Scientist: The target is a crustacyanin-A2 subunit-like protein from the prawn Macrobrachium nipponense, possibly just one domain of it.

Target sequence: MQKSHGKDSQYSGRWFMTEIIENPYMPMKKCISSKYDLDERQDGFEVTTSGLDANDEHESLQGKIYHTSRFPKGHLHLDFPGVIGSPYKVIETDYENYSCVYSCIDWSGYKTEFGFVFSRTPENEGDATEKCAEVFEKNGVNFDNFVTVPHSSDCDYES

Starting minibinder: SAEEEIKELLKKFIEDNGKNFTEEDKRKLLRLMLKEVDGDDDISKDEFDKKYKLFDSEFKITFYGMLKDGQGEVDKMYDVAIEMGEFLKEQ

Where is the site?

Colleague: It spans strands and loops, including the target's Pro24, Tyr25, Ile84, Trp107 and Tyr110, facing the binder's helices 3 and 4. Every structure and binding effect here comes from computation, not measurement. Each candidate is compared with the parent, the best design so far.

Scientist: What does replacing the binder's valine 80 with asparagine do?

Colleague: It is predicted to be strongly deleterious. Val80, in helix 4, lies against the target's Trp107, and the candidate has no reliable pose. A polar amide probably suits that aromatic ring poorly.

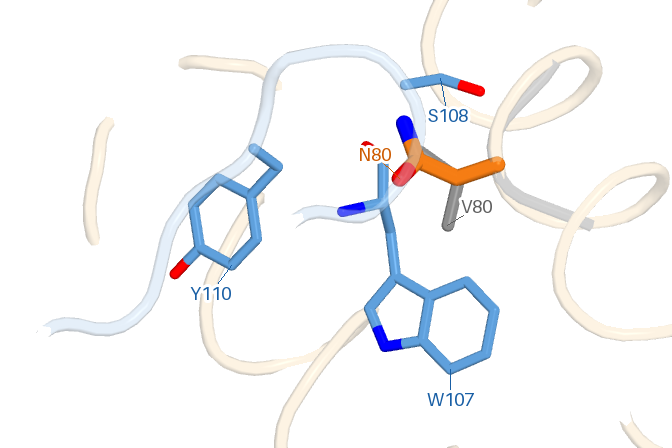
Valine 80 to asparagine near the target's Trp107, with the old side chain gray, the new orange and target residues blue. These views use one predicted model apiece and draw its polar contacts as dashes; the text follows the consensus of the predictions, so the two can differ.

Scientist: How about isoleucine 61 to methionine, aspartate 79 to glutamate and methionine 84 to valine?

Colleague: That comes out behind in the prediction. In the parent, Ile61 of helix 3 covers the target's Pro24 and Tyr25, Asp79's backbone hydrogen-bonds to its Ser108, and Met84 meets its Trp107. Shorter valine might lose that reach, but the pose is uncertain and no replacement is isolated.

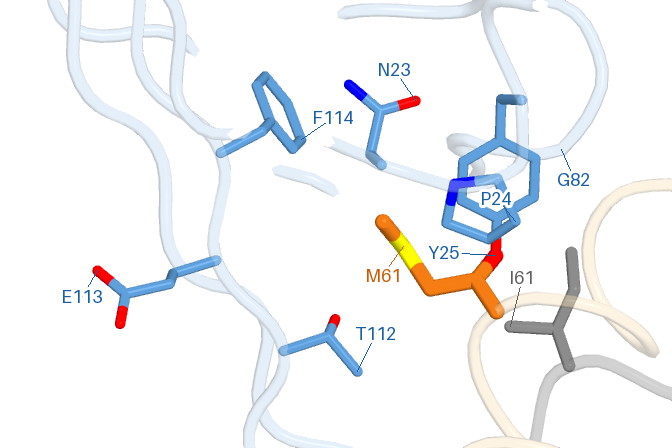
Isoleucine 61 to methionine near the target's Pro24 and Tyr25.

Scientist: And leucine 54 to tyrosine, valine 80 to methionine and phenylalanine 87 to leucine?

Colleague: The predicted effect is strongly negative. Leu54 of helix 3 touches the target's Gly82, while Val80 and Phe87 share its Trp107, with Phe87 also reaching its Ile84. Resizing these side chains may spoil the fit, though no dependable pose shows how.

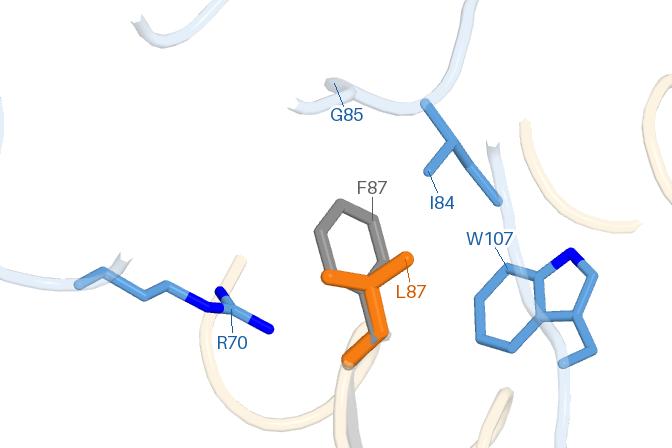
Phenylalanine 87 to leucine near the target's Ile84 and Trp107.

Scientist: What about aspartate 79 to glutamate with glutamate 83 to arginine?

Colleague: The pair is predicted to be beneficial and enters the parent. Both helix 4 positions give up hydrogen bonds to the target's Ser108, while Arg83 maintains packing on its Trp107. The binder's Ser57 and Thr62 gain hydrogen bonds to the target's Gly82 backbone and Trp107, respectively. Arginine's positive charge may suit the aromatic ring, but the credit cannot be divided.

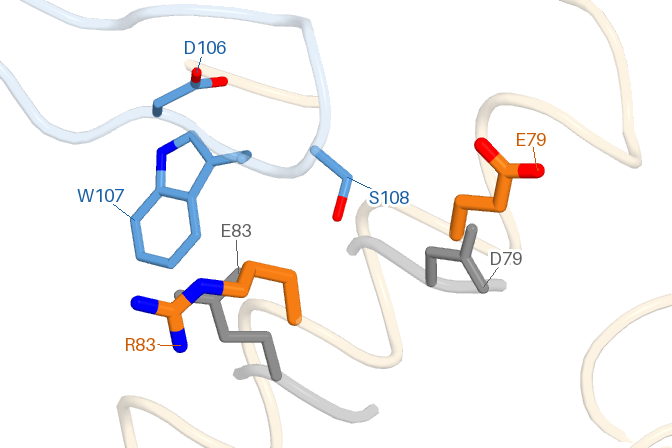
Aspartate 79 to glutamate and glutamate 83 to arginine near the target's Trp107 and Ser108.

Scientist: Suppose we take glycine 65 to phenylalanine, glutamine 71 to tyrosine and glutamine 91 to arginine?

Colleague: The candidate falls far behind in the prediction, with its placement unresolved. Gly65's backbone in helix 3 and the loop residue Gln71 both engage the target's Tyr110, where added rings could crowd. Terminal Gln91 hydrogen-bonds to the target's Gly85 backbone, which arginine might not preserve.

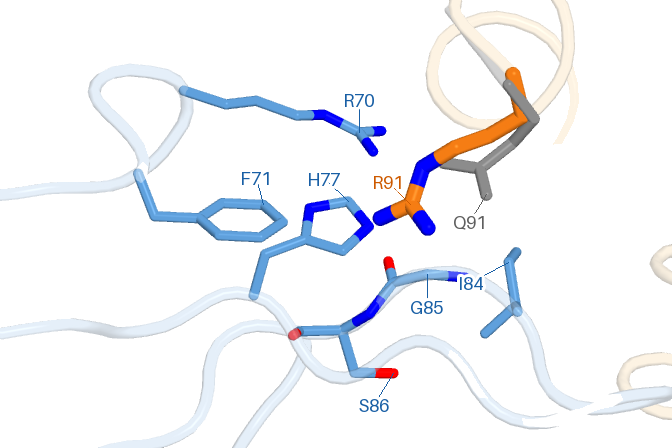
Glutamine 91 to arginine near the target's Arg70, Ile84 and Gly85.

Scientist: Glutamate 79 to arginine, arginine 83 to leucine and glutamate 90 to aspartate?

Colleague: These helix 4 replacements are predicted to be highly deleterious. Glu79 and Glu90 only graze the target's Ser108 and Arg70, respectively, whereas Arg83 rests on its Trp107. Losing arginine there is one suspect, but no trustworthy pose emerges.

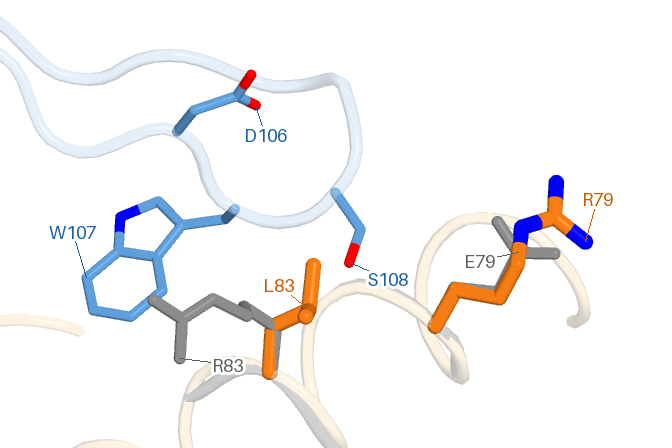
Arginine 83 to leucine and glutamate 79 to arginine near the target's Trp107 and Ser108.

Scientist: What of isoleucine 61 to histidine, threonine 62 to isoleucine and phenylalanine 87 to tyrosine?

Colleague: This candidate comes out ahead in the prediction and becomes the parent. His61 keeps the target's Pro24 and Thr112 but leaves its Tyr25. Ile62 packs against the target's Trp107 without threonine's hydrogen bond. Tyr87 loses the target's Phe71, retains its Ile84, Ile105 and Trp107, and hydrogen-bonds to its Gly85 backbone. Adding a hydroxyl while keeping the ring plausibly helps, though all three change together.

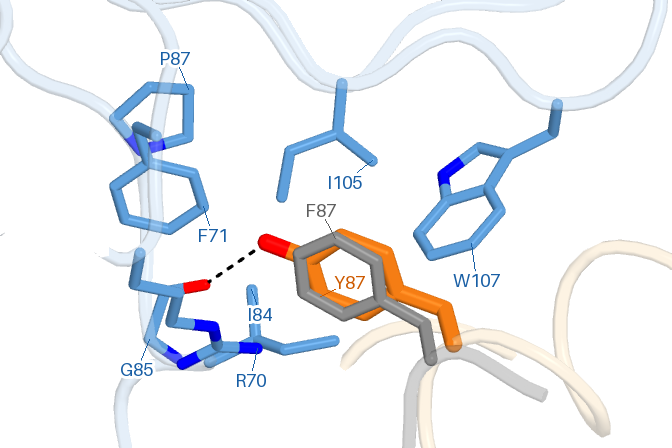
Phenylalanine 87 to tyrosine near the target's Ile84, Gly85, Ile105 and Trp107.

Scientist: How do leucine 54 to histidine, methionine 66 to alanine and glutamate 79 to leucine fare?

Colleague: Their predicted effect is sharply negative. In the parent, Leu54, Met66 and Glu79 touch the target's Val83, Tyr110 and Ser108, respectively. Polar histidine and tiny alanine could weaken hydrophobic packing, but the new arrangement is uncertain.

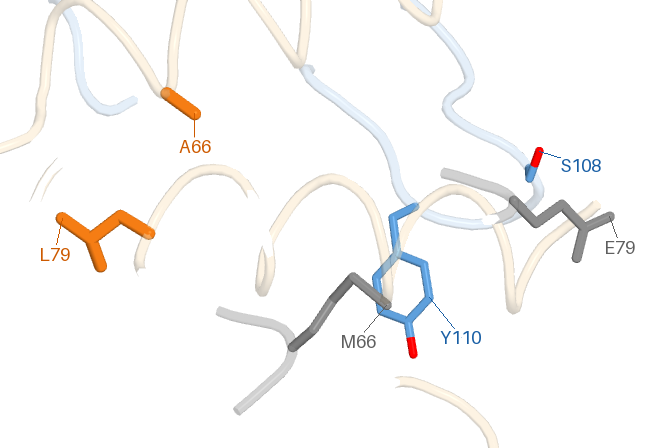
Glutamate 79 to leucine and methionine 66 to alanine near the target's Ser108 and Tyr110.

Scientist: And glutamate 58 to aspartate, leucine 88 to aspartate and glutamate 90 to aspartate?

Colleague: The prediction puts them far behind, without a credible pose. Glu58, in helix 3, hydrogen-bonds to the target's Tyr25 and Thr112 and lies against its Ile84 and Trp107, so aspartate may fall short. Asp88 would also put charge near the target's hydrophobic Ile84, which Leu88 only brushes.

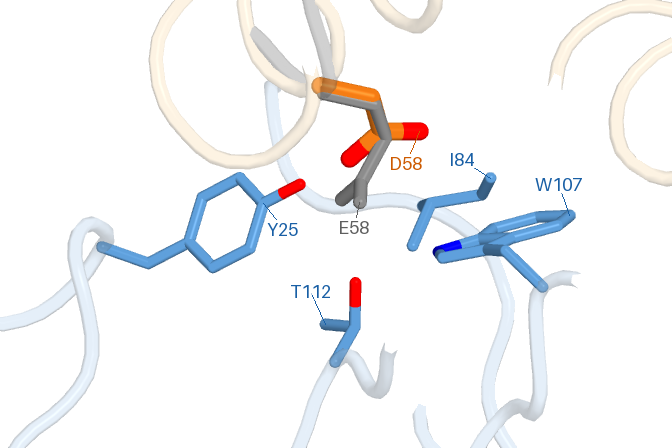
Glutamate 58 to aspartate near the target's Tyr25, Ile84, Trp107 and Thr112.

Scientist: What about glutamate 58 to proline alone?

Colleague: It is predicted to be severely deleterious, and the pose becomes unreliable. Proline cannot make glutamate's side-chain hydrogen bonds and tends to disrupt helices. Either could explain the loss.

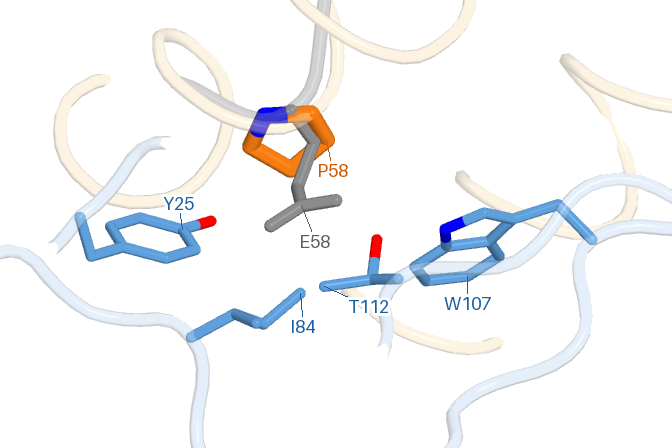
Glutamate 58 to proline near the target's Tyr25, Trp107 and Thr112.

Scientist: Lysine 28 to arginine?

Colleague: That is predicted to be neutral, so the parent stays. This helix 2 position keeps its positive charge and makes no persistent target contact with either residue.

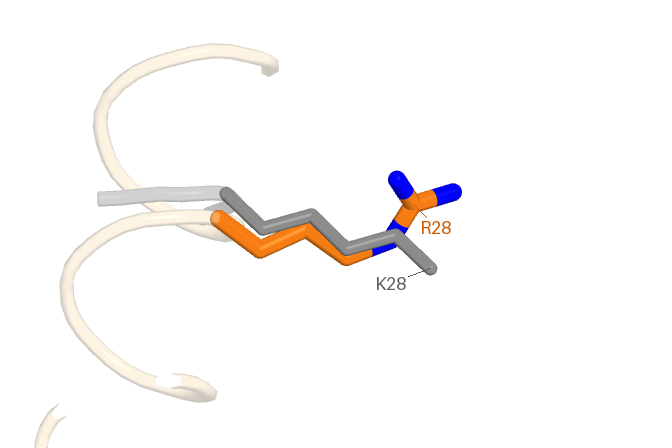
Lysine 28 to arginine, with no target residue close enough to draw.

Scientist: What happens with lysine 76 to glutamate, glutamate 79 to lysine and glutamate 90 to asparagine?

Colleague: The predicted effect is large and negative. Lys76, in helix 4, hydrogen-bonds to the target's Ser108 backbone and lies along its Tyr110. Glutamate could not donate such a bond, though without a settled pose the other replacements remain suspects.

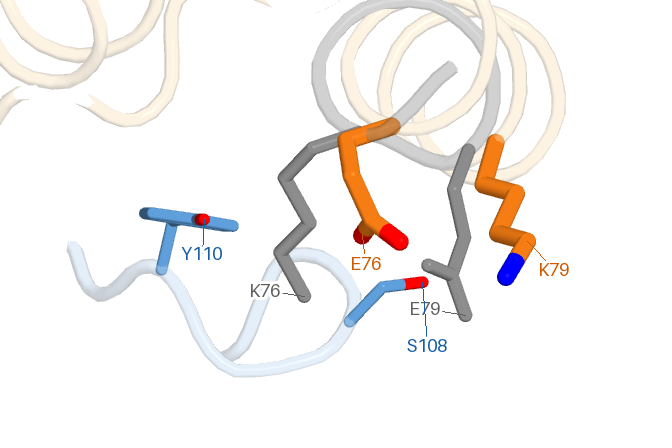
Lysine 76 to glutamate and glutamate 79 to lysine near the target's Ser108 and Tyr110.

Scientist: And serine 57 to isoleucine?

Colleague: It comes out ahead in the prediction and is carried forward. Ser57, in helix 3, touches the target's Tyr25, while isoleucine reaches its Pro24 as well. The larger nonpolar side chain probably covers those rings better.

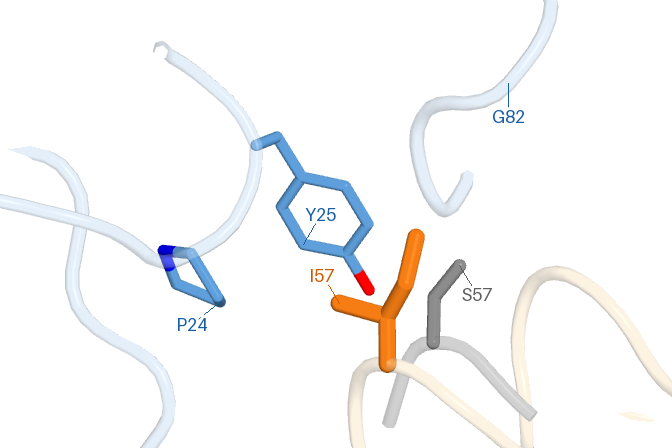
Serine 57 to isoleucine near the target's Pro24 and Tyr25.

Scientist: How about histidine 61 to asparagine with isoleucine 62 to glutamine?

Colleague: The pair is predicted to be very deleterious. His61 sits against the target's Pro24 and Thr112, and Ile62 against its Trp107 and Tyr110. Amides may replace that packing poorly, but there is no firm pose to inspect.

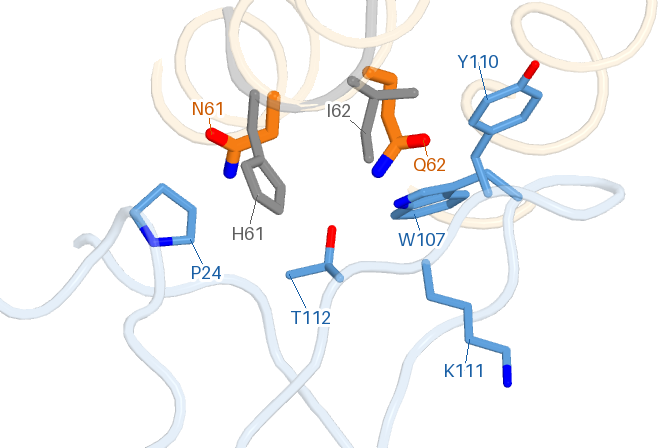
Isoleucine 62 to glutamine and histidine 61 to asparagine near the target's Pro24, Trp107 and Tyr110.

Scientist: What of isoleucine 57 to serine, histidine 61 to isoleucine and glutamate 79 to asparagine?

Colleague: They come out far behind in the prediction. Ser57 abandons the target's Pro24 and Tyr25, although Ile61 covers both, and Asn79 scarcely meets its Ser108, like glutamate. The binder's Glu58 also loses the target's Trp107. New hydrogen bonds to the target's Tyr110 apparently cannot compensate.

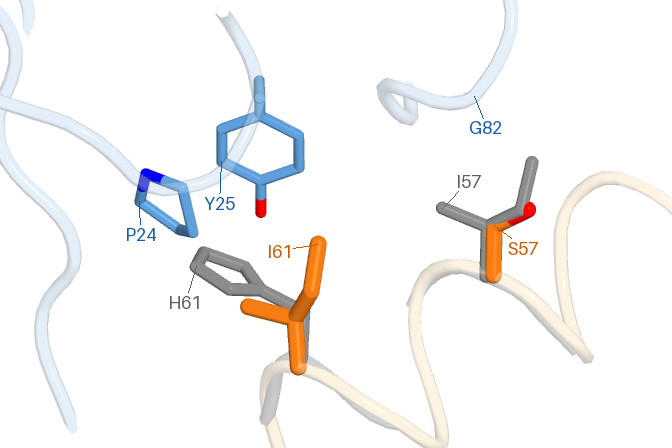
Histidine 61 to isoleucine and isoleucine 57 to serine near the target's Pro24 and Tyr25.

Scientist: And glutamine 71 to leucine, glutamate 79 to aspartate and tyrosine 87 to arginine?

Colleague: The predicted effect is heavily negative. Leu71 keeps packing on the target's Tyr110 but loses the hydrogen bond, while Asp79 regains its backbone bond to the target's Ser108. Arg87 hydrogen-bonds to the target's backbone, yet gives up packing on its Ile84 and Ile105 and approaches its Arg70. Charge repulsion may contribute.

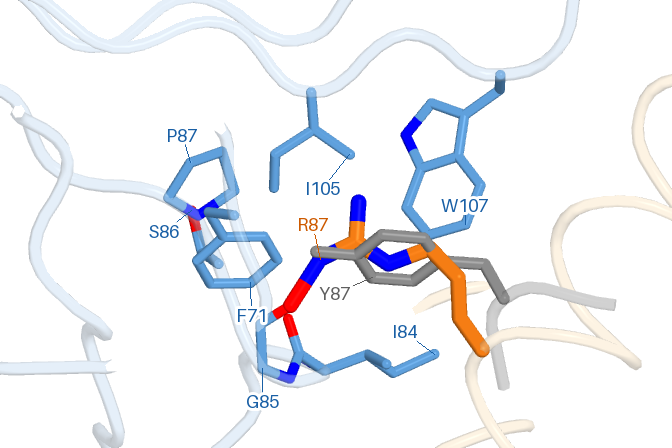
Tyrosine 87 to arginine near the target's Ile84, Gly85, Ile105 and Trp107.

Scientist: Which design is best overall?

Colleague: The parent carrying Ile57, His61, Ile62, Glu79, Arg83 and Tyr87. It comes out far ahead of the start in the prediction, with a confidently modelled interface.

Its sequence: SAEEEIKELLKKFIEDNGKNFTEEDKRKLLRLMLKEVDGDDDISKDEFDKKYKLFDIEFKHIFYGMLKDGQGEVDKMYEVAIRMGEYLKEQ

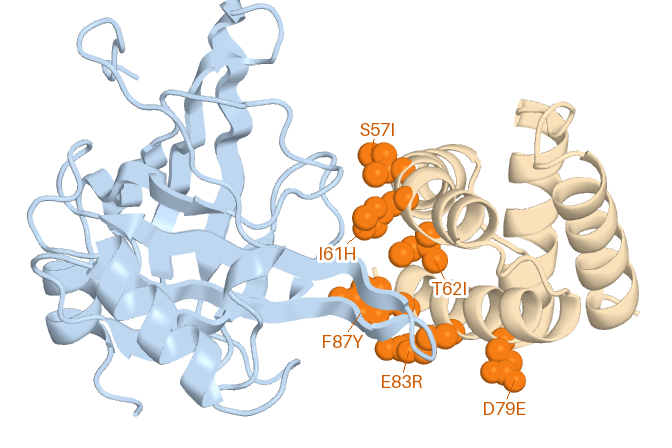
The whole final complex, with the target pale blue, the binder pale orange and side chains that differ from the start as orange spheres.

Scientist: What does this target want from a binder?

Colleague: The predictions favor surrounding its Trp107 with nonpolar side chains at binder positions 62, 80 and 84, plus arginine at 83. They favor isoleucine at 57 and histidine at 61 over the target's Pro24, glutamate at 58 for reach and hydrogen bonding, and tyrosine at 87 for packing and a backbone bond. The binder's Met66, Gln71 and Lys76 flank the target's Tyr110, and its Glu90 forms a salt bridge with the target's Arg70.

They most clearly disfavor asparagine at 80 and proline at 58. Shortening the side chain at 58, putting amides at 61 and 62, or placing positive charge at 87 also looks risky, although those replacements appear only in combinations.